Mutating a nanobody against an ArsR/SmtB family transcription factor

The target was an ArsR/SmtB family transcription factor from Alphaproteobacteria, or possibly one domain of it. The binder was a nanobody, numbered here sequentially along its chain.

Target sequence: MSSQPKIAGRTSTPMRPADPDPFLLSGLTAIADPTRLRILTALREGHEACREIEGYVGIHVSDLARVVAMTQPAVSQHLARLRQAGLVKVTRKGQYAYYLRDEGALARLRKAIATI

Starting nanobody: EVQLVESGGGLVQTGGSLRLSCTASGSISNFILIGWYRQVPGTQYELVAGILLEVIPFYEDSVKGRFTISRDNAKNTLYLQMNSLKPEDTGMYYCAGFLKGETGFSWGQGTQVTVSS

Here is the predicted structure of the unmutated complex.
């Protein structure tokens, strides 16, 4: 409802120089798999090719399974790991779930990698 | 560079069928997306049907159940089987695709489809 802005005179605890971004480890762990990299590549290429197609919301899990030549349950497990790390988004259209890359999250991961 | 050449257009009565063909000068599998676009003069191009990532067919809503996209890799040819044609399907049909590593689409010359009422 209403928020009261509070002007803090200072942030009380500076970030320790040796603390990594927690997202770096979770993101790297999620992409350290050949299948998950193939899924992310397919999602990027699909979005690039379909950028101007009205109503494009991503790729359904059964279609991703065909693209990467795996069963749908196996691909669903990989998508769950990517989603848990925040690297993909899901959009529901009727009873179907469609997946896209989270480009903001992937940009954050690229930035975090560059600090090491 | 891949050239796309369409054929199979023509004049047909409402309820009729046509089969469009698109032959590529190179491997059709180099396309991330390849499909059929149509345009009625004075309008925007409309994607009719396509194959994404070699295996994912998709269709514009108004043609679902009537049109079938397929391909023959040995002939580097993409097909569009158009059944139960309606006057609103009239237009210039283009084979077009997005090659891996490119920034834009490759387009064929177009083939006219005319559906008389």
């Amino acid at each position: 409802m209403s928020s009261q802005p509070k002007i803090a005179g200072r942030t009380s605890t500076p970030m320790r120089p040796a603390d990594p971004d927690p997202f770096l480890l979770s993101g790297l762990t999620a992409i350290a798999d050949p299948t998950r990299l193939r899924i992310l590549t397919a999602l990027r290429e699909g979005h690039e090719a379909c950028r101007e197609i009205e109503g494009y919301v991503g790729i359904h899990v059964s279609d991703l399974a065909r693209v990467v030549a795996m069963t749908q349950p196996a691909v669903s497990q990989h998508l769950a790991r990517l989603r848990q790390a925040g690297l993909v988004k899901v959009t529901r259209k009727g009873q179907y779930a469609y997946y896209l890359r989270d480009e903001g999250a992937l940009a954050r991961l690229r930035k975090a990698i560059a600090t090491i | 560079e891949v050239q796309l050449v369409e054929s199979g257009g023509g004049l047909v009565q409402t309820g009729g069928s046509l089969r469009l063909s698109c032959t590529a000068s190179g491997s059709i599998s180099n396309f991330i997306l390849i499909g059929w676009y149509r345009q009625v003069p004075g309008t925007q191009y409309e994607l009719v049907a396509g194959i994404l990532l070699e295996v994912i067919p998709f269709y514009e809503d108004s043609v679902k159940g009537r049109f079938t996209i397929s391909r023959d890799n040995a002939k580097n040819t993409l097909y569009l089987q158009m059944n139960s044609l309606k006057p609103e399907d009239t237009g210039m049909y283009y084979c077009a695709g997005f090659l891996k590593g490119e920034t834009g689409f490759s387009w064929g010359q177009g083939t006219q489809v005319t559906v008389s009422s």

The site on the target comprised helical residues A42, E45, G46, E48, A49, C50, D63, R66 and V67, together with loop residues I53, Y56 and I59. All structures and binding effects described here were predicted by computer, not measured in a laboratory. Each step mutated the template, meaning the best nanobody so far, and was judged against it.

Step 1. The mutation I32L changed a CDR1 isoleucine that lay against target residues E45 and A49. By the model, the variant was less likely to bind, and the template was kept. No reliable bound structure emerged. Leucine has the same size and greasy character as isoleucine but branches farther from the backbone, so shape probably mattered here.

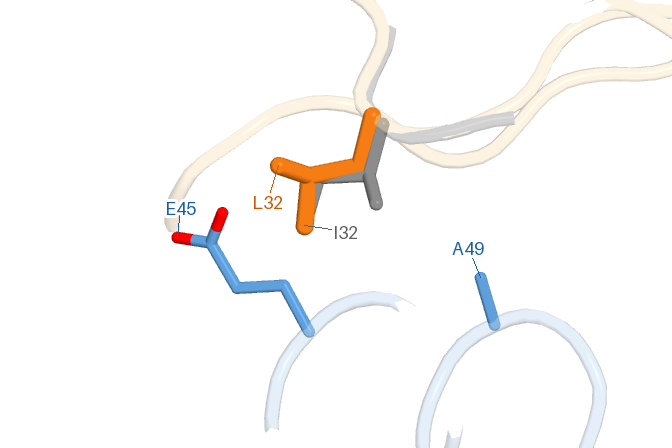
I32L laid onto the template's pose near target E45 and A49, with the old side chain gray, the new one orange and target residues blue. Only one of the repeated predictions is pictured each time, with dashes for its possible hydrogen bonds; the text goes by what most predictions agree on, which may be fewer bonds.

Step 2. L33W in CDR1 was paired with L53K in CDR2. L33 had rested on target A49, and L53 on target A42 and V67. The model rated the pair less likely to bind, so it was dropped. The variant could not be placed with confidence. Tryptophan may have been too bulky, or lysine's charge unsuited to nonpolar neighbors; the step could not separate the two.

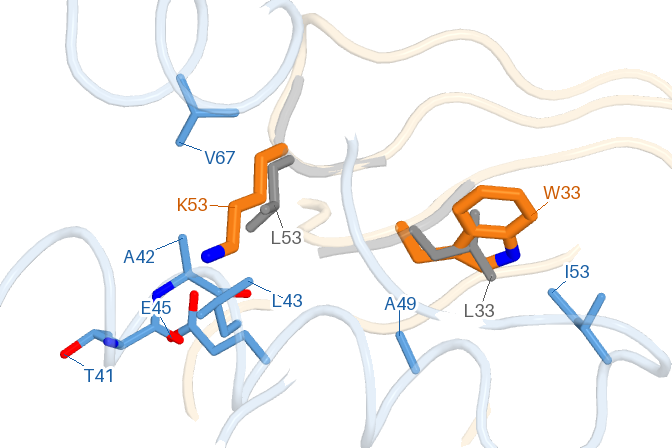
L33W and L53K laid onto the template's pose, near target A42, A49 and V67.

Step 3. Two CDR3 phenylalanines were replaced through F98L and F105Y. F98 had packed against target A49, which F105 only grazed. This variant was more likely to bind, by the model, and became the template. L98 touched target E48 as well as A49, and Y105 formed a hydrogen bond to the A49 backbone. A better fit at 98 or the added hydroxyl at 105 could have helped.

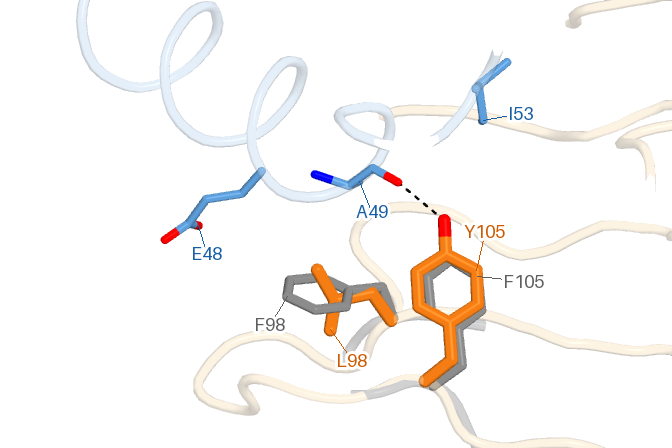
F98L and F105Y with target E48, A49 and I53.

Step 4. I32Y put an aromatic ring in place of the isoleucine on target E45 and A49. The model judged the nanobody much less likely to bind, and I32 stayed. The bound arrangement was uncertain. Together with the leucine result, this suggested a closely fitted spot that suited neither different branching nor extra bulk.

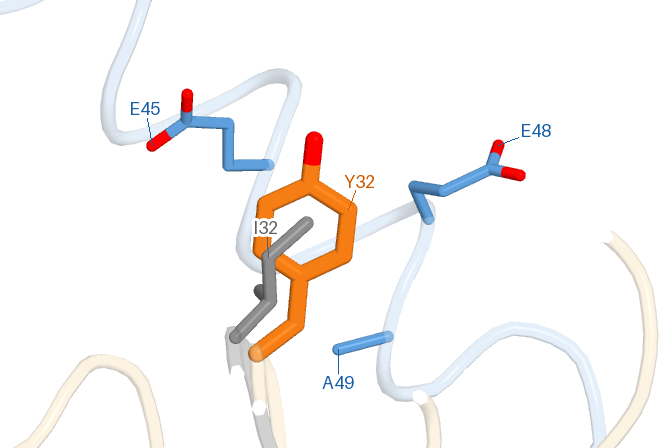
I32Y with target E45, E48 and A49.

Step 5. L53W and L98Y exchanged two leucines for aromatics. L53 had contacted target A42 and V67, while L98 lay on target E48 and A49. The result was less likely to bind in the model and was set aside. With no trustworthy structure, crowding by one of the rings was only a guess, and neither mutation could be singled out.

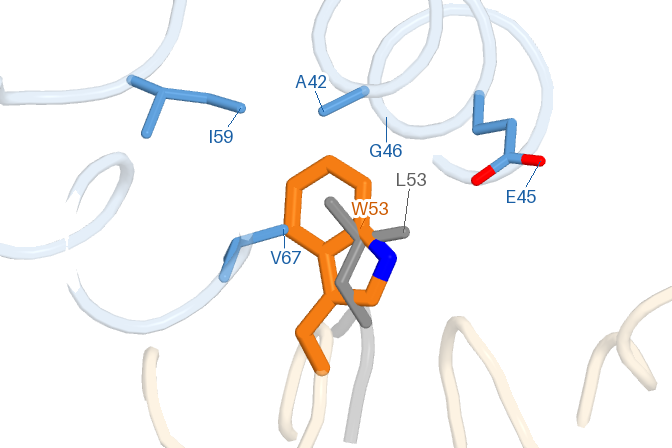
L53W with target A42, E45, G46, I59 and V67.

Step 6. L53G and I56N altered CDR2, where L53 touched target A42 and V67 and I56 touched target D63 and V67. By the model, this nanobody was far less likely to bind, and the template stood. No dependable pose was found. Glycine has no side chain and asparagine is polar, so the pair probably stripped away the nonpolar cover over target V67.

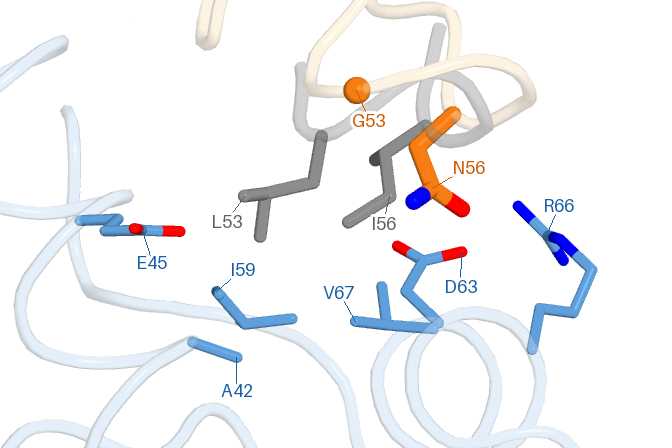
L53G and I56N laid onto the template's pose, near target A42, D63 and V67.

Step 7. L98K and E102A were made in CDR3. L98 had packed against target E48 and A49, whereas E102 had no persistent contact. The model found the variant more likely to bind, and both mutations were carried forward. K98 still lay on A49, though close to the like charge of target R51, and A102 made no lasting contact. A more positive loop may have suited this glutamate-rich helix, but the contacts themselves did not explain the gain.

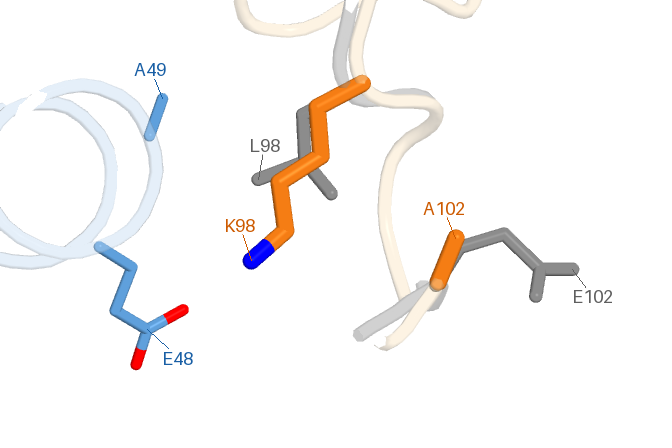
L98K and E102A with target E48 and A49.

Step 8. L52R replaced the CDR2 leucine that sat on target G46 and C50. The variant was much less likely to bind, according to the model, and was discarded. R52 kept C50 but not G46. Nanobody I32 and L53 picked up target E48 and G46, respectively, while F58 left target Y56 and Y105 lost its hydrogen bond. A long, charged side chain apparently fitted this nonpolar spot poorly and disturbed its neighbors.

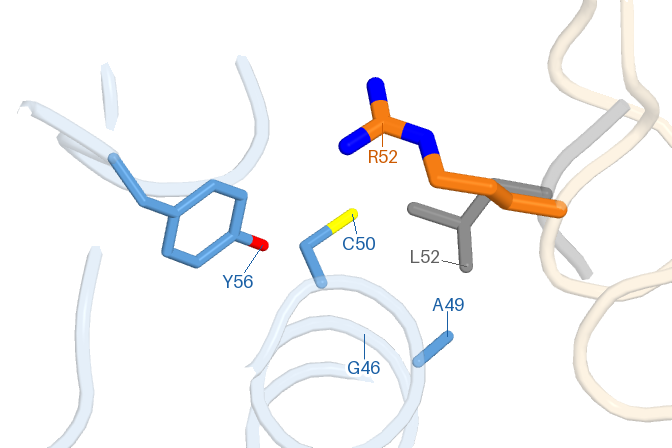
L52R with target G46, A49, C50 and Y56.

Step 9. I56K swapped in lysine for an isoleucine that, in this template, touched target I59, D63 and V67. The model made it far less likely to bind, so I56 was retained. No convincing complex was obtained. Although lysine could in principle pair with D63, the position seemed to need nonpolar packing, and target R66 was also nearby to oppose a positive charge.

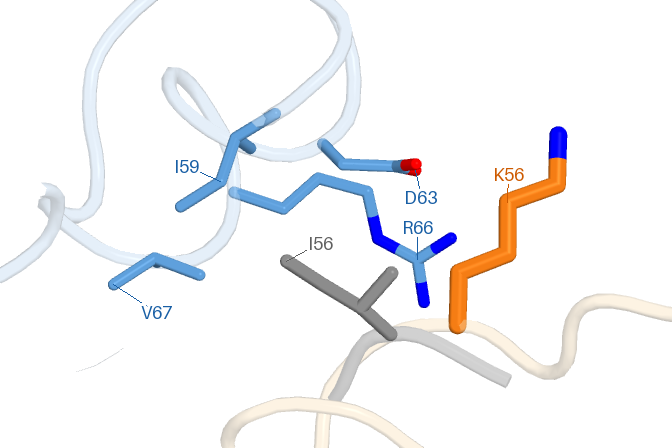
I56K with target I59, D63, R66 and V67.

Step 10. L53S was combined with Y105R. L53 had lain on target A42 and V67, and Y105 had hydrogen-bonded to the backbone of target A49. Less likely to bind by the model, this variant was not kept. S53 reached only V67. R105 traded the hydrogen bond for a salt bridge with target E52, and nanobody K98 was no longer close to target R51. The electrostatic gains may have been outweighed by lost packing at 53, though neither mutation was isolated.

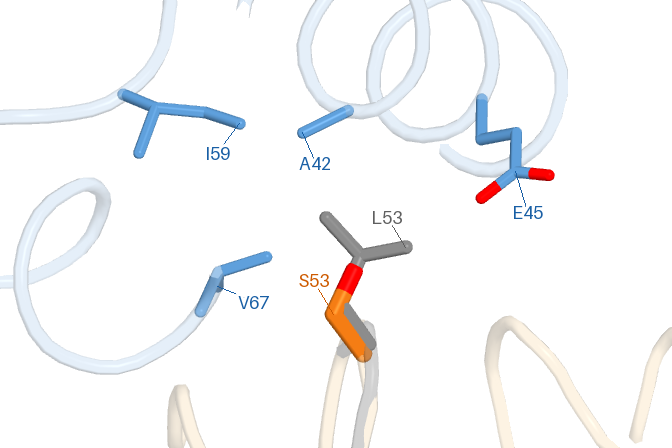
L53S with target A42, E45, I59 and V67.

Step 11. K100R changed a CDR3 lysine that had no consistent contact with the target. By the model, the nanobody was more likely to bind, and it became the template. R100 packed against target E45 and formed a salt bridge with it, while nanobody K98 gained target E48 and moved clear of R51. Since the charge was unchanged, the benefit probably came from arginine's reach and its broad guanidinium group, which pairs well with a carboxylate.

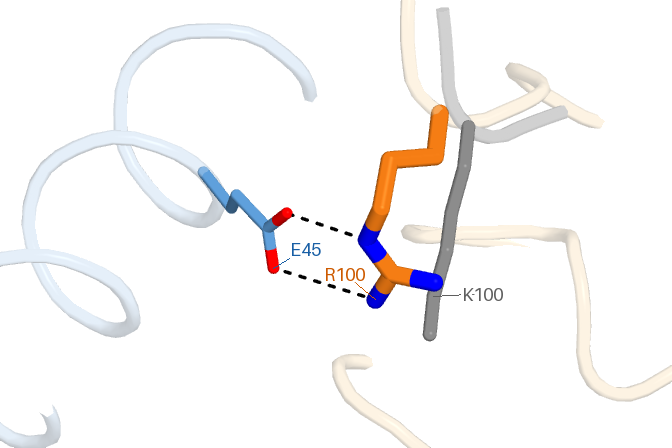
K100R with target E45.

Step 12. I56N was now made alone, at the isoleucine contacting target D63 and V67. The model rated it much less likely to bind, and it was rejected. N56 only brushed target D63 and R66, and nanobody V55 gained a contact with D63. Asparagine alone was thus enough to cause a large predicted loss, probably because it could not replace isoleucine's packing on V67.

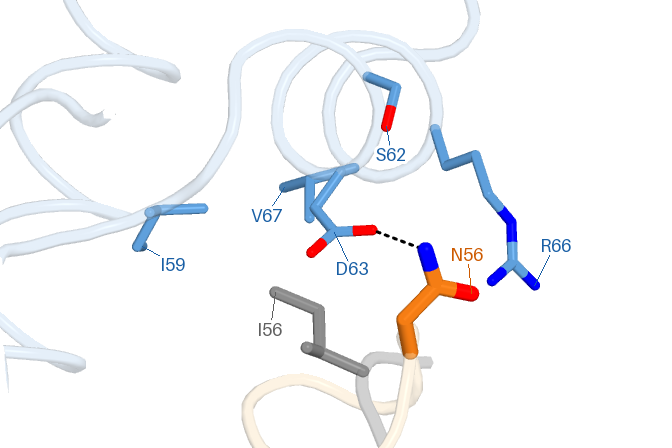
I56N with target I59, D63, R66 and V67.

Step 13. F58M replaced a CDR2 phenylalanine that leaned on target Y56. The variant came out more likely to bind in the model and was adopted as the template. M58 packed against target C50 instead. Methionine is nonpolar but flexible, and it may have settled against the helix in a way the rigid ring could not.

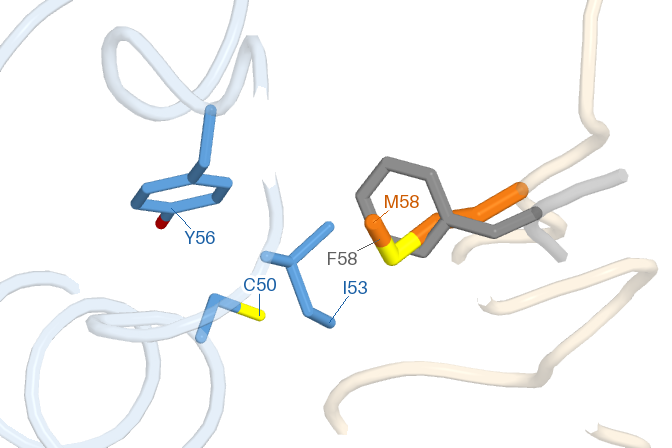
F58M with target C50, I53 and Y56.

Step 14. L33I altered the branching of the leucine on target A49. By the model, the nanobody was about as likely to bind as before, and the template kept L33. I33 made the same contact. Unlike position 32, this one appeared to accept either isomer.

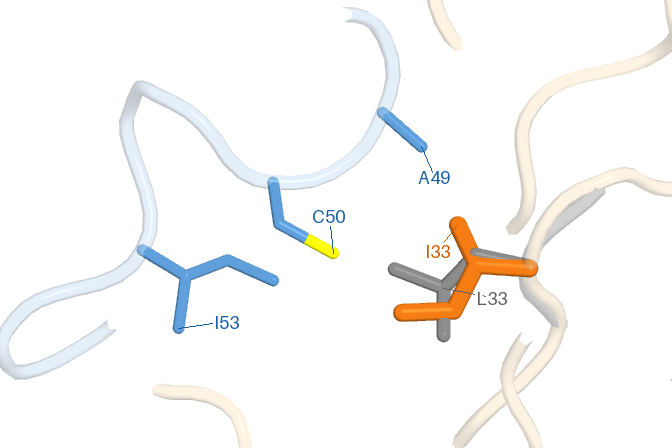
L33I with target A49, C50 and I53.

Step 15. I32E and M58S were introduced together. I32 had touched target E45 and A49, and M58 target C50. The model judged the pair far less likely to bind, and neither was kept. E32 still touched E45 but brought its negative charge close to both E45 and E48. S58 had no stable contact, and nanobody R100 stopped packing on E45. Repulsion and lost nonpolar contact were both plausible causes.

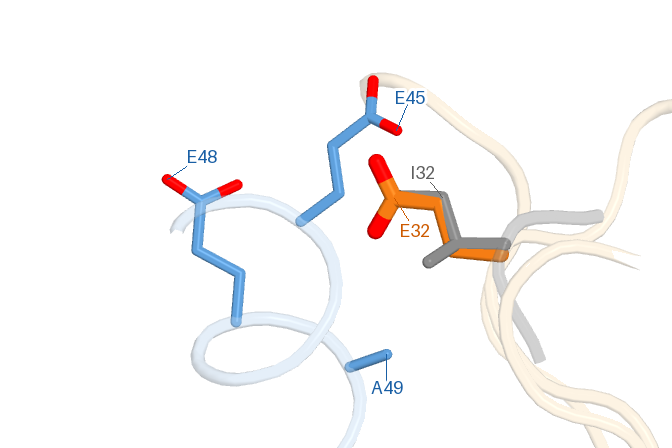
I32E with target E45, E48 and A49.

Step 16. L53Q and I56M changed the CDR2 leucine on target A42, E45 and V67 and the isoleucine on target D63 and V67. This variant was much less likely to bind, by the model, and the template was unchanged. Q53 hydrogen-bonded to E45 and the A42 backbone, and M56 lay on target I59 and D63. Nanobody L52 gained target Y56 and I59, and M58 gained Y56, but R100 lost its packing on E45. Positions 53, 55 and 56 all let go of V67, a loss the new contacts apparently could not repay.

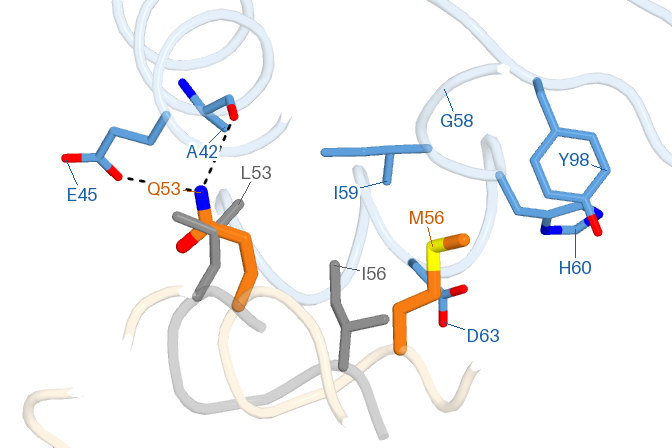
L53Q and I56M with target A42, E45, I59 and D63.

Step 17. P57L replaced a CDR2 proline that only skimmed target R66. The model found the variant neither more nor less likely to bind, so P57 remained. L57 made no regular contact, although nanobody I56 gained target I59. The side chain at 57 seemed to contribute little.

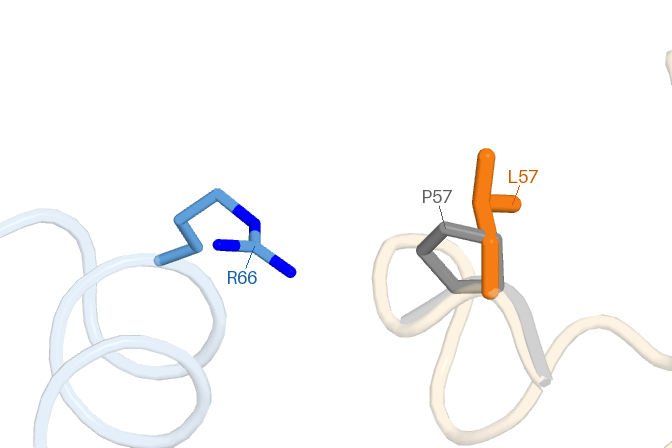
P57L with target R66.

Step 18. Y105S removed the tyrosine that hydrogen-bonded to the backbone of target A49. The nanobody was roughly as likely to bind, by the model, and Y105 stayed in the template. S105 had no lasting contact, and nanobody K98 lost target E48. The hydrogen bond therefore looked dispensable in this template, a reason not to credit it alone for the gain in step 3.

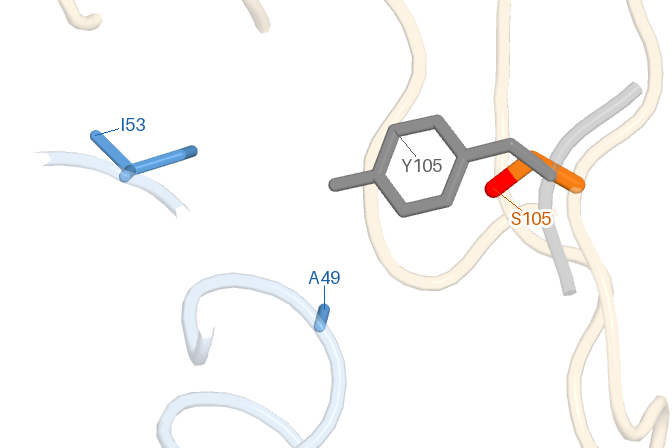
Y105S with target A49 and I53.

Step 19. L33K placed a lysine where leucine had rested on target A49. The model rated it less likely to bind, and it was not carried forward. K33 kept that packing, hydrogen-bonded to the A49 backbone and formed a salt bridge with target E52. Nanobody I32 gained target E48 and Y105 hydrogen-bonded to E52, while K98 lost A49. The added contacts did not account for the decline; the cost of partly burying a charge was one possibility.

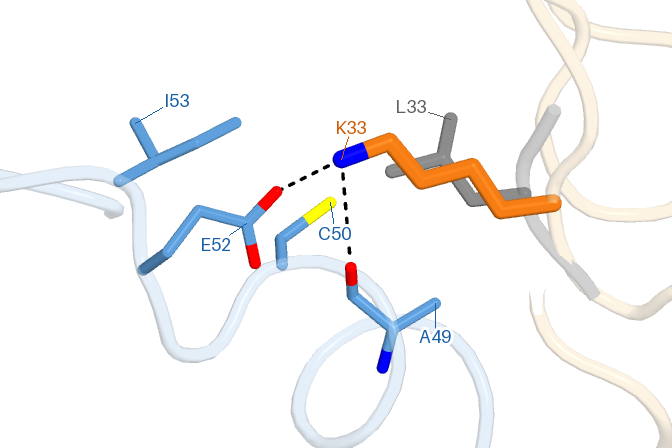
L33K with target A49, C50, E52 and I53.

The best design was the template from step 13, which differed from the start by F58M, F98K, K100R, E102A and F105Y. By the model, it was much more likely to bind than the starting nanobody, and its interface was predicted with confidence.

Final nanobody: EVQLVESGGGLVQTGGSLRLSCTASGSISNFILIGWYRQVPGTQYELVAGILLEVIPMYEDSVKGRFTISRDNAKNTLYLQMNSLKPEDTGMYYCAGKLRGATGYSWGQGTQVTVSS

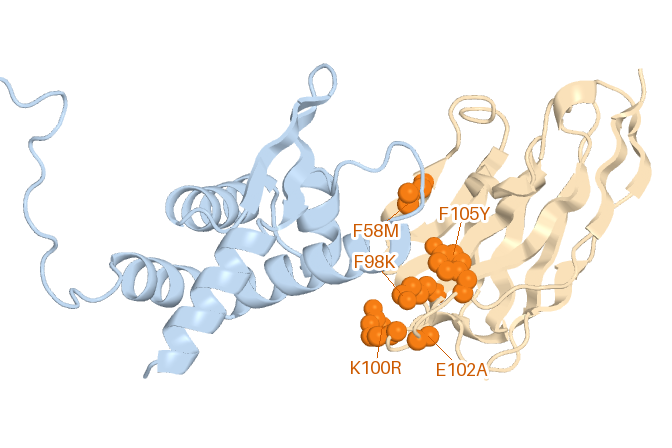
The final complex, with the target pale blue, the nanobody pale orange and the side chains that differ from the start as orange spheres.

The predictions favored a closely fitted nonpolar core. In CDR1, that meant isoleucine at 32 against target E45 and A49, and leucine or isoleucine at 33 on A49. In CDR2, it meant L52 on target G46 and C50, M58 on C50, and L53, V55 and I56 together covering target V67, although position 53 was never mutated alone. Framework L47, which went untested, lay on target I53.

In CDR3, the predictions favored positive charge facing the target's acidic helix. The clearest case was nanobody R100 paired with target E45, while K98 on target E48 and A49 was supported only in combination with E102A. Nanobody positions 57 and 105 each tolerated a very different side chain.

The model disfavored leucine or tyrosine at nanobody position 32, positive charge at 33, 52 or 56, and asparagine at 56. Paired mutations also cautioned against an acidic residue near target E45 and E48 and against any change that uncovered target V67. New hydrogen bonds and salt bridges did not make up for disturbed nonpolar packing in these predictions.